# Side-chain replacements in an antibody Fv against a Lactobacillus aggregation promoting factor

Target, aggregation promoting factor surface protein (possibly a single domain): MYLPQNEDLSLLFTALYTAHSGISNSQYRKYYGRLSASERAAKLWIAKRESGYNYHARNGKYYGRFQLDSSYLHGNYSVANQERTADRYVKGRYGSWAAAKRFWLAHNLY

Starting Fv, heavy and light variable domains: VH: EVQLVESGGGLVQPKGSLKLSCAASGFTFSDYDMNWVRQAPGKGLEWVARIFDKSLSYVTYYADSVKDRFTISRDDSQSMLYLQMNNLKTEDTAMYYCVRDWFAYWGQGTSVTVSS VL: DIQMTQSPASLSASVGETVTITCRASGNIDYGLAWFQQKQGKSPQLLVYNADSLKDGVPSRFSGSGSGTQYSLKINSLQPEDFGSYYCQHDGSRRTTFGGGTKLEIK

Predicted structure:
Amino acid sequence: MYLPQNEDLSLLFTALYTAHSGISNSQYRKYYGRLSASERAAKLWIAKRESGYNYHARNGKYYGRFQLDSSYLHGNYSVANQERTADRYVKGRYGSWAAAKRFWLAHNLY
Amino acid sequence: EVQLVESGGGLVQPKGSLKLSCAASGFTFSDYDMNWVRQAPGKGLEWVARIFDKSLSYVTYYADSVKDRFTISRDDSQSMLYLQMNNLKTEDTAMYYCVRDWFAYWGQGTSVTVSS
Amino acid sequence: DIQMTQSPASLSASVGETVTITCRASGNIDYGLAWFQQKQGKSPQLLVYNADSLKDGVPSRFSGSGSGTQYSLKINSLQPEDFGSYYCQHDGSRRTTFGGGTKLEIK
């Protein structure tokens, strides 16, 4: 059963997606397990707010788990590319996932 | 399609000033951080300056070689990026490129020659 | 600031050969490295992002690899259009650093 994928409904359907949905155990260890507890919590918080953890969420030019500008993904929508691109975007603009979450709380976007 | 078109280059004497412009089209300019990168004749690429978008309050950063002489600025309503260059030196002679944030989109460049 | 040491500075090779260009960072940059190609008289073009991901439209004979402080660009089976200059880049939050470049010339 397919559920609607848009920003108005994403919070209503986040219970159908978990942080482990659509990602292998080894990829989860690579992109989340190596983070400190506070960084991992902030990263997951943003992923939930942006898409409900959905690697296939679409909203105009924004795509995937972190709702990144699709031009940053260069046509590669794989889990690995989404995760590495998000890590780089956050480090480049905010310095850390914790800082990105603080920015989100102050501005309602990241 | 994303386009970045630089202008304003030319010949200028040492200690002179010049203002470069970059006209952007094909994307929502105000959503993106912007950069200037230069390349001296026969040399490598050198990043010059960055300006963040409005969401980070237009914060700017400069390479040490140009700090306090160059000023990057933007006009989001006109989709324009600028580089004001003051107190120019011969080592500022280069092709100057306008570059969008993640460096996938580059203009064609505008040439600046600083010579007596 | 992170310094990028790129080698070799120049390289001669024939069509059909395989070449490797290396880039060393002065500190750990994780996979935060890109590779650019610049043909004479043209603007640089992004080839590889995040150390090992090919930009859309880049031929599969290009590959990036590495982690930590050591990174490489490999070009298998060189074609005439591959000759030109190559640059690595680390884009930090405040500043961007390019390697010194590698001029790849036809032998």

## The site

The modelled site was largely helical and rich in basic and aromatic residues. The heavy chain met target K61, D69, Y72, R88 and R93, while the light chain lay along target H74, N81, R84 and D87. Binder residues are labelled heavy or light, and numbering is sequential along each chain.

All structures and effects on binding were computed, and none was measured. Each variant was built on the running best, initially the starting Fv, and compared with it.

## CDR-H1 and the light-chain loops

After heavy D31->P and light D91->T, the binder was predicted to bind more loosely. Heavy D31 had formed a salt bridge with target K61, which proline cannot make, and light D91 had grazed target R88. The variant could not be placed reliably, so lost charge pairing was only a possible cause.

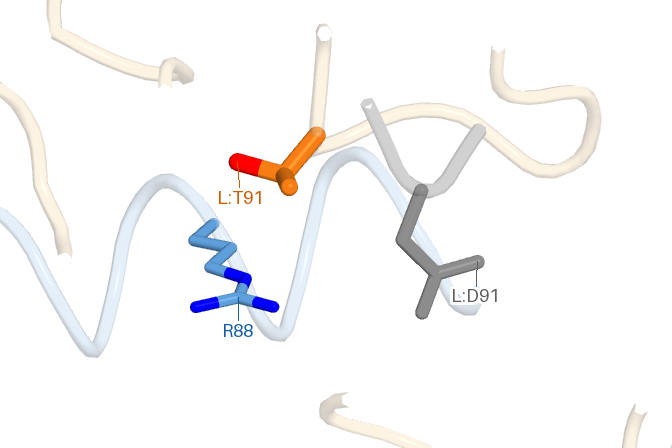
Light D91->T beside target R88, with the old side chain in gray, the new one in orange and target residues in blue. Here and below, any dashes link polar atoms that lie close in one sampled model; the text follows the consensus of the predictions, so the two can differ.

Predicted binding by the heavy D31->N, light D30->E variant trailed that of the running best. Its placement was also uncertain. Light D30 had made no stable contact, which pointed tentatively to heavy 31: asparagine keeps the size of aspartate but lacks the charge that paired with target K61.

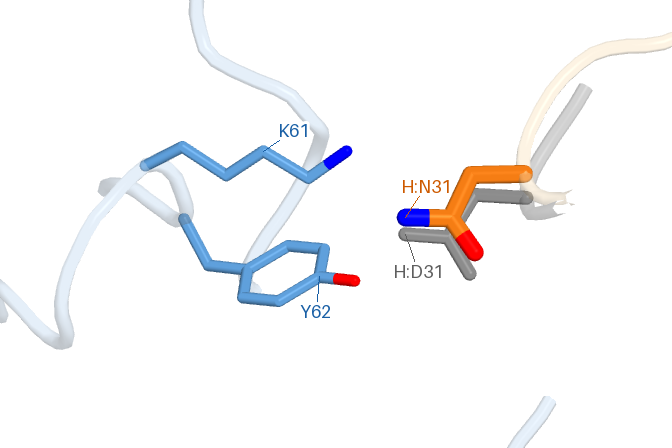
Heavy D31->N near target K61 and Y62.

For heavy Y32->F with light S93->D, the computed verdict was unfavorable. Heavy Y32 had hydrogen-bonded to target K61 and D69 while resting against D69 and Y72, and phenylalanine lacks its hydroxyl. Light S93 had lain against target G92. Without a dependable model of the complex, the effects could not be separated.

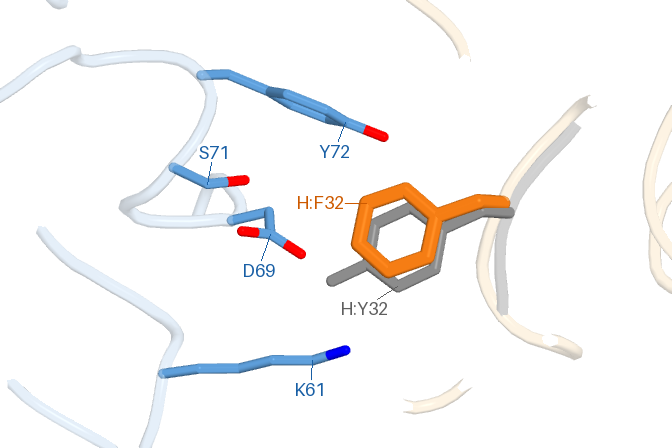
Heavy Y32->F, laid onto the earlier design's pose, with target K61, D69, S71 and Y72.

## The light chain along target residues 72–93

With light S53->N and light G92->W, predicted affinity increased greatly. Light N53 hydrogen-bonded to target N81, which serine had only brushed. Light W92 lay against target D87, R88 and K91, where glycine had made no lasting contact, and light R94 gained a hydrogen bond to the backbone of target R93. The broad indole ring plausibly covered the aliphatic parts of those charged side chains, although either replacement may have contributed. This variant became the running best.

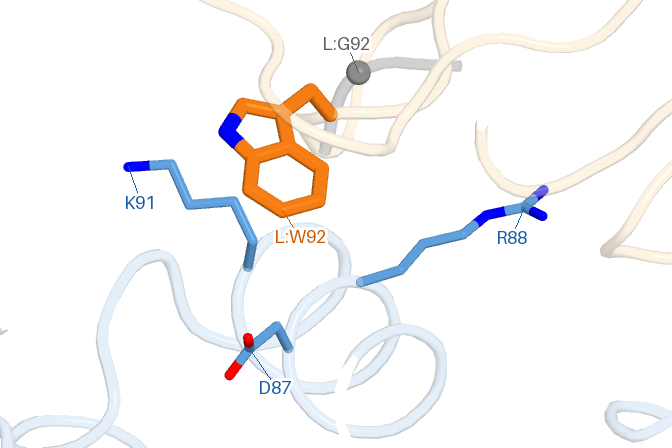
Light G92->W with target D87, R88 and K91.

Heavy Y32->F, light Y49->S and light R94->N together appeared to compromise modelled binding severely. No reliable placement emerged. Besides removing the heavy Y32 hydroxyl, the variant shortened light Y49, a framework residue that had touched target H74 and hydrogen-bonded to target N81 and the L73 backbone. It also shortened light R94, which had reached the target R93 backbone.

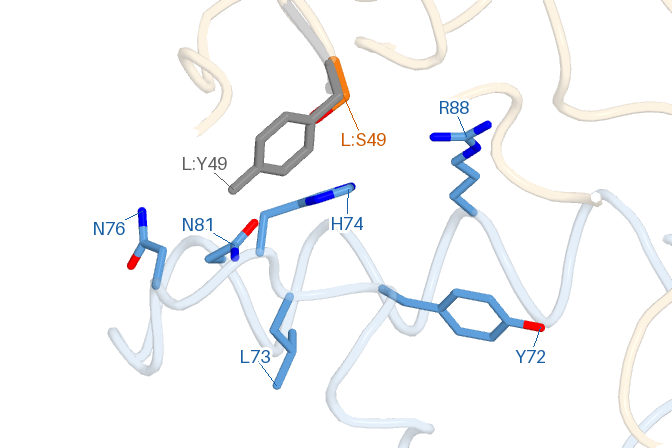
Light Y49->S, laid onto the earlier design's pose, near target L73, H74 and N81.

Heavy A104->N with light W92->Y weakened predicted binding sharply and left the binder's position unresolved. Heavy A104 had only skimmed target H74. Tyrosine at light 92 may have covered target D87, R88 and K91 less well than tryptophan, but the larger, polar residue at heavy 104 could also have been responsible.

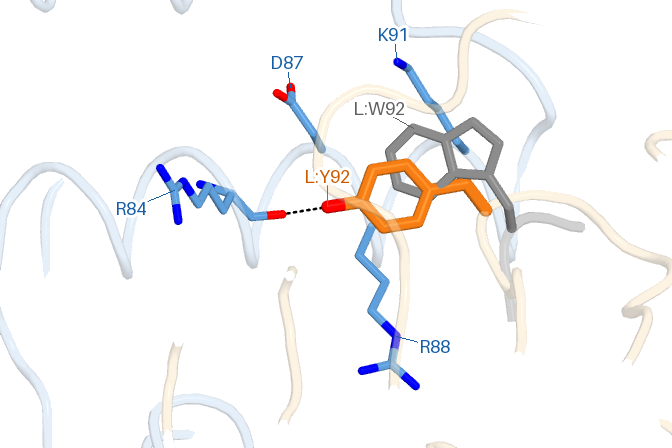
Light W92->Y with target R84, D87, R88 and K91.

## Around target Y72 and R88

After heavy S55->T, heavy W102->M and light D91->E, the binder was expected to bind more tightly. Heavy T55 kept the hydrogen bond to target R93 and added contact with target L109, plausibly through its extra methyl group. Heavy M102 retained target Y72, R88 and Y89 but gave up T85. Light 91, which by then formed a salt bridge with target R88, simply leaned against it as glutamate, and light N50 gained a hydrogen bond to the same arginine. The side chains around R88 may have fitted together better. All three replacements were carried forward.

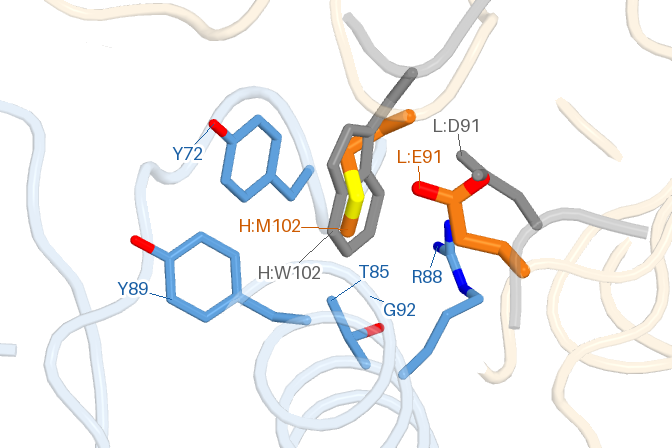
Heavy W102->M and light D91->E with target Y72, T85, R88 and Y89.

Modelled binding by the heavy M102->W, light N53->R variant fell far below that of the running best. Tryptophan restored contact with target T85. However, light 53, by now only loosely touching the target, placed a positive charge close to target R84, and light K55 lost contact with target H74. Because earlier running bests had accommodated heavy W102, charge repulsion was the likelier explanation.

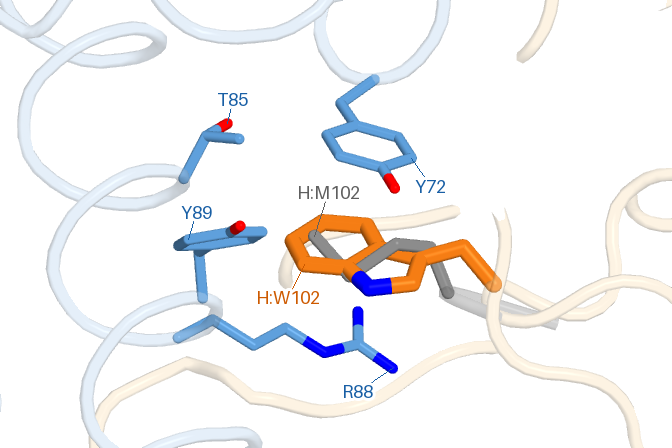
Heavy M102->W with target Y72, T85, R88 and Y89.

For heavy Y32->E with heavy R100->S, the computed verdict was strongly unfavorable. The complex could not be modelled with confidence. Glutamate removed the ring that had rested against target D69 and Y72 and may have brought a like charge near D69. Serine was probably too short to reproduce the hydrogen bond from heavy R100 to target S71.

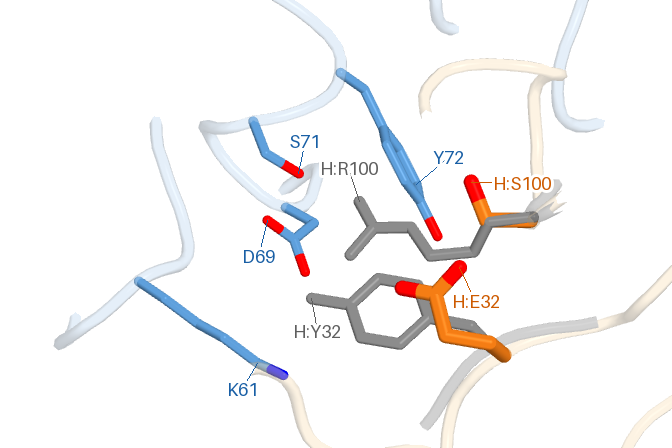
Heavy Y32->E and heavy R100->S with target K61, D69, S71 and Y72.

With light N50->E and light R94->W, predicted affinity decreased greatly. Light N50 had hydrogen-bonded to target N81, T85 and R88. Glutamate, whose side chain cannot donate such bonds, lost these while staying against R84 and R88. Light W94 lost hold of target R93. Light Q89 gained a hydrogen bond to target R88, but a salt bridge between light D30 and target R34 disappeared, as did contacts of light E91 and W92. An acid was thus no sure benefit beside target arginines.

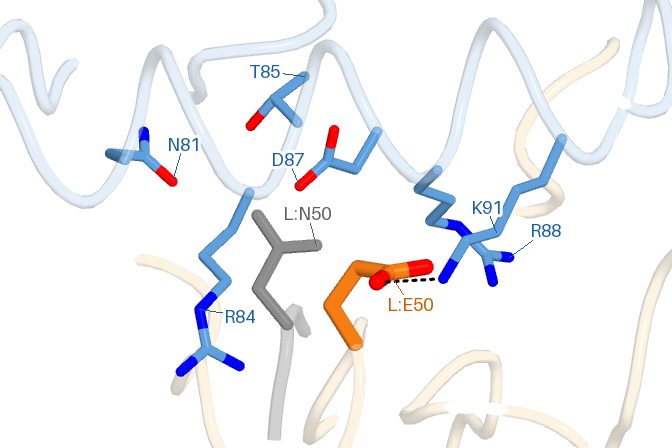
Light N50->E with target N81, R84, T85 and R88.

## The heavy loops and CDR-L3 near target S71 and R93

Heavy R100->I with light S93->G appeared to compromise predicted binding badly. No trustworthy placement was found. Isoleucine cannot supply the side-chain hydrogen bond to target S71. Light S93 had only grazed target K91 and G92, although glycine there might have loosened the loop.

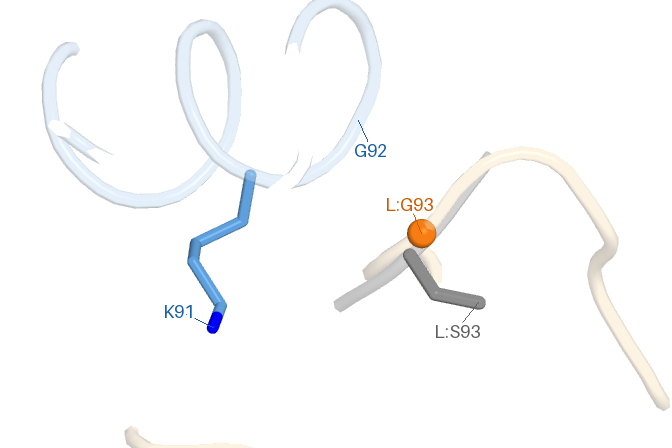
Light S93->G beside target K91 and G92.

Heavy D101->P with light R94->E had little net effect on predicted binding. Proline stayed against target Y72 without the hydrogen bond, while light E94 left target R93 and only brushed G92. The salt bridges from heavy D33 to target R93 and from light D30 to target R34 also vanished, along with the light Y49 bond to the target L73 backbone. The contacts did not explain why these losses cost so little, and the running best was retained.

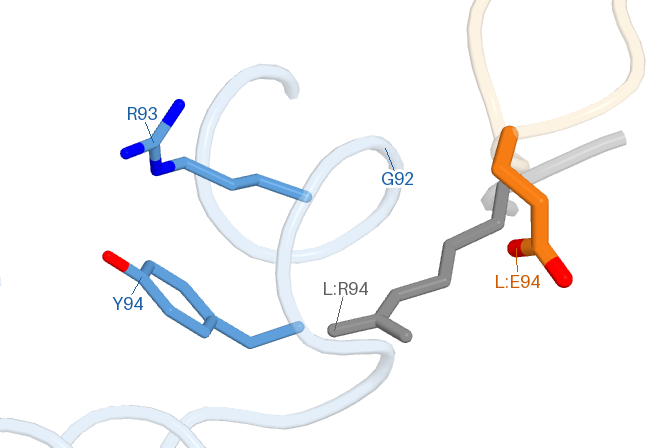
Light R94->E near target G92, R93 and Y94.

After heavy L56->Y, heavy D101->P and light E91->Y, the binder was expected to bind much more loosely. Its placement was unreliable. Since heavy P101 had been tolerated in the preceding variant, the tyrosines were the stronger suspects. They may have crowded the places where heavy L56 met target R93, Y94 and F103 and where light E91 met target R88.

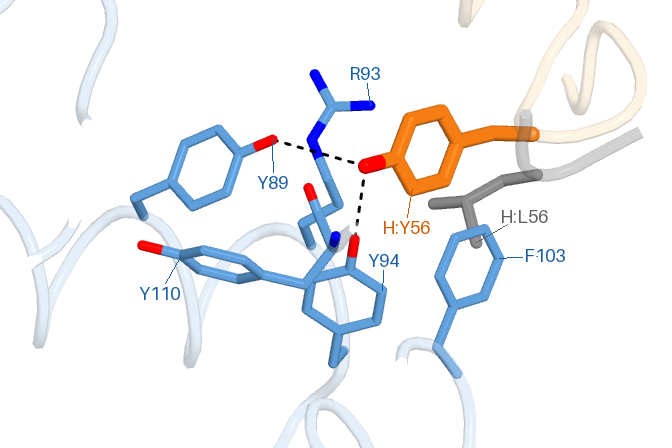
Heavy L56->Y with target R93, Y94 and F103.

Predicted binding by the heavy D33->L, heavy R50->H variant lagged far behind that of the running best. Heavy 33 lost its salt bridge with target R93, and heavy 50 lost its hydrogen bond to the target G92 backbone. Neither new residue held a contact. Heavy D101 and light K55 also drew away from target Y72 and H74, respectively, suggesting a disturbance beyond the replaced positions.

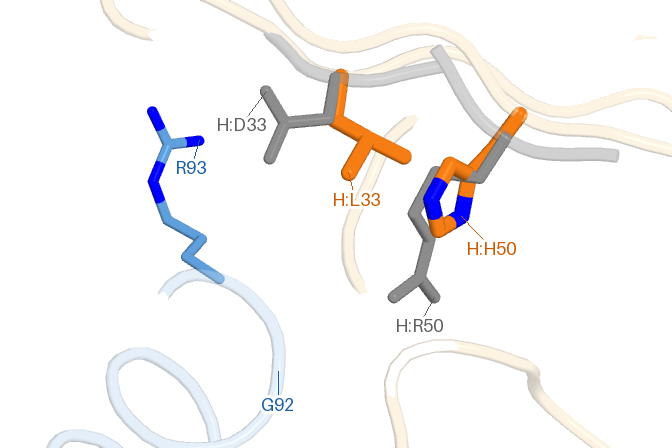
Heavy D33->L and heavy R50->H with target G92 and R93.

## Heavy 101 and the surfaces at target D69 and D87

For heavy D101->Y with light Y31->W, the computed verdict was favorable. Heavy Y101 lay against target Y72 without the former hydrogen bond. Light W31 kept the contacts with target Y31, R84 and D87, including the hydrogen bond to D87, and also reached target K30. Wider aromatic coverage may have outweighed the loss of the light Y49 contacts with target N81. This variant became the running best.

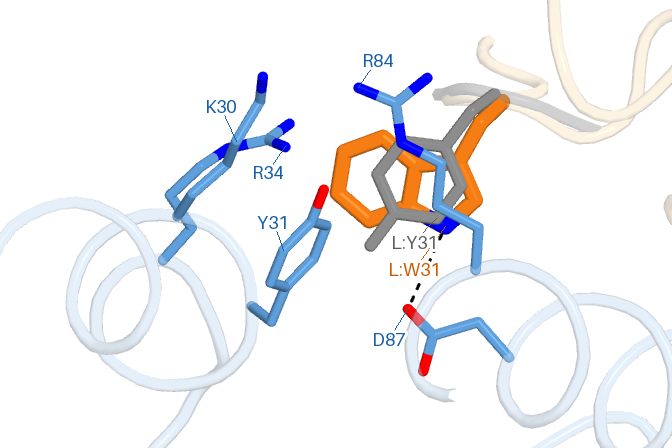
Light Y31->W with target K30, Y31, R84 and D87.

With heavy Y101->P and light W92->G, predicted affinity dropped steeply. Proline still touched target Y72, but glycine gave up the surface on target D87 and R88 and only skimmed K91 and G92. Light R94 gained a backbone hydrogen bond with target G92, while heavy D33 lost its salt bridge with target R93. Given the earlier tolerance of heavy P101, removal of the indole was the more probable cause.

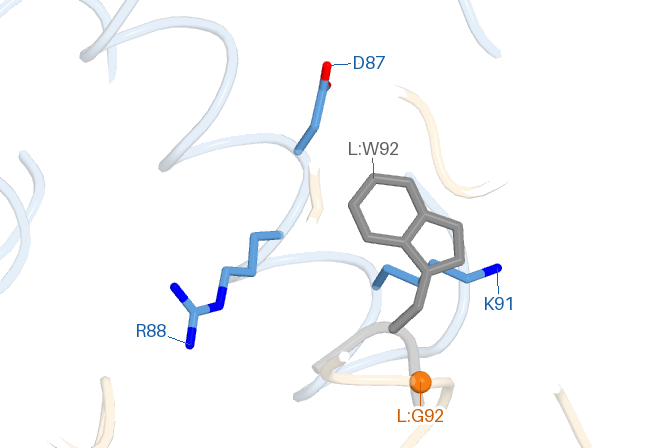
Light W92->G with target D87, R88 and K91.

Heavy Y32->L with heavy Y101->E appeared to weaken modelled binding. Heavy L32 still met target Y72 but lost the hydrogen bonds to K61 and D69. Heavy E101 hydrogen-bonded to target Y72, and light E91 gained a salt bridge with target R88, whereas heavy D33 lost its bridge with target R93. Heavy 101 had already accommodated an acid, so the missing heavy Y32 bonds offered the simpler explanation.

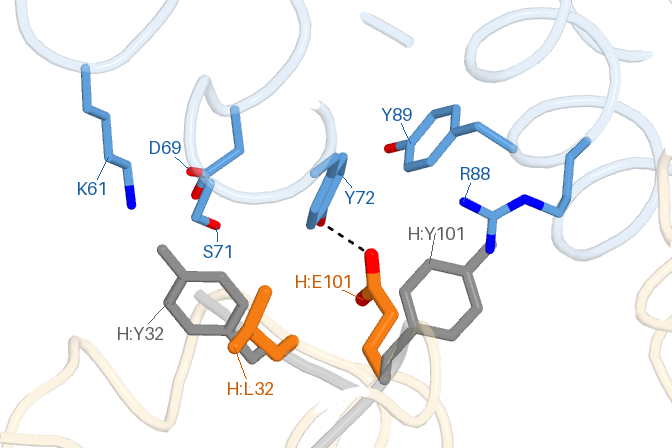
Heavy Y32->L and heavy Y101->E with target K61, D69, Y72 and R88.

## The resulting interface

The best design overall carried heavy S55->T, D101->Y and W102->M with light Y31->W, S53->N, D91->E and G92->W. Its interface was modelled confidently, and it was predicted to bind far better than the starting Fv.

Final Fv: VH: EVQLVESGGGLVQPKGSLKLSCAASGFTFSDYDMNWVRQAPGKGLEWVARIFDKTLSYVTYYADSVKDRFTISRDDSQSMLYLQMNNLKTEDTAMYYCVRYMFAYWGQGTSVTVSS VL: DIQMTQSPASLSASVGETVTITCRASGNIDWGLAWFQQKQGKSPQLLVYNADNLKDGVPSRFSGSGSGTQYSLKINSLQPEDFGSYYCQHEWSRRTTFGGGTKLEIK

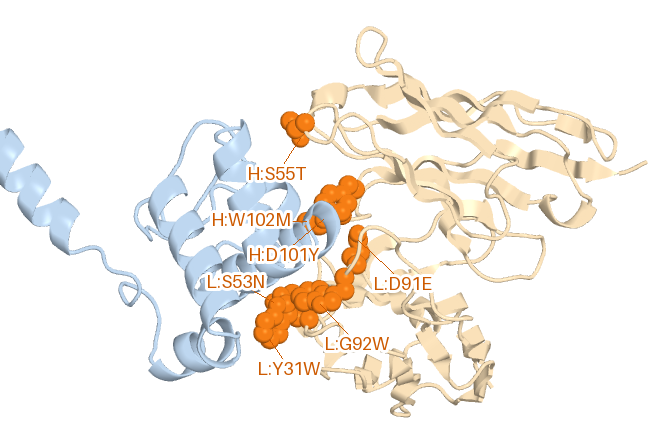
The whole final complex, with the target in pale blue, the binder in pale orange and side chains that differ from the start as orange spheres.

## What the predictions favor at this site

Because replacements were always combined, these preferences are inferences. The predictions favored broad aromatic side chains over the charged helical surface: tryptophan at light 92 against target D87, R88 and K91, and at light 31 against target K30, Y31, R84 and D87. Heavy M102 and Y101 covered target Y72, although heavy 101 was comparatively permissive. Heavy L56 and T55 suited the patch around target R93, Y94, F103 and L109.

Polar positions were more particular. Every variant lacking heavy Y32, the partner of target K61 and D69, fared worse, as did those lacking heavy R100, the partner of target S71. The favored designs kept acids at heavy 31 for target K61, heavy 33 and 53 for target R93, light 52 for target R84 and light 91 beside target R88. They also kept asparagine at light 50 for target N81, T85 and R88.

The predictions argued against a positive charge at light 53 near target R84, a smaller side chain at light 92 and the removal of hydrogen-bonding groups from heavy 32 or 100. More tentatively, they disfavored bulky rings at heavy 56 and light 91.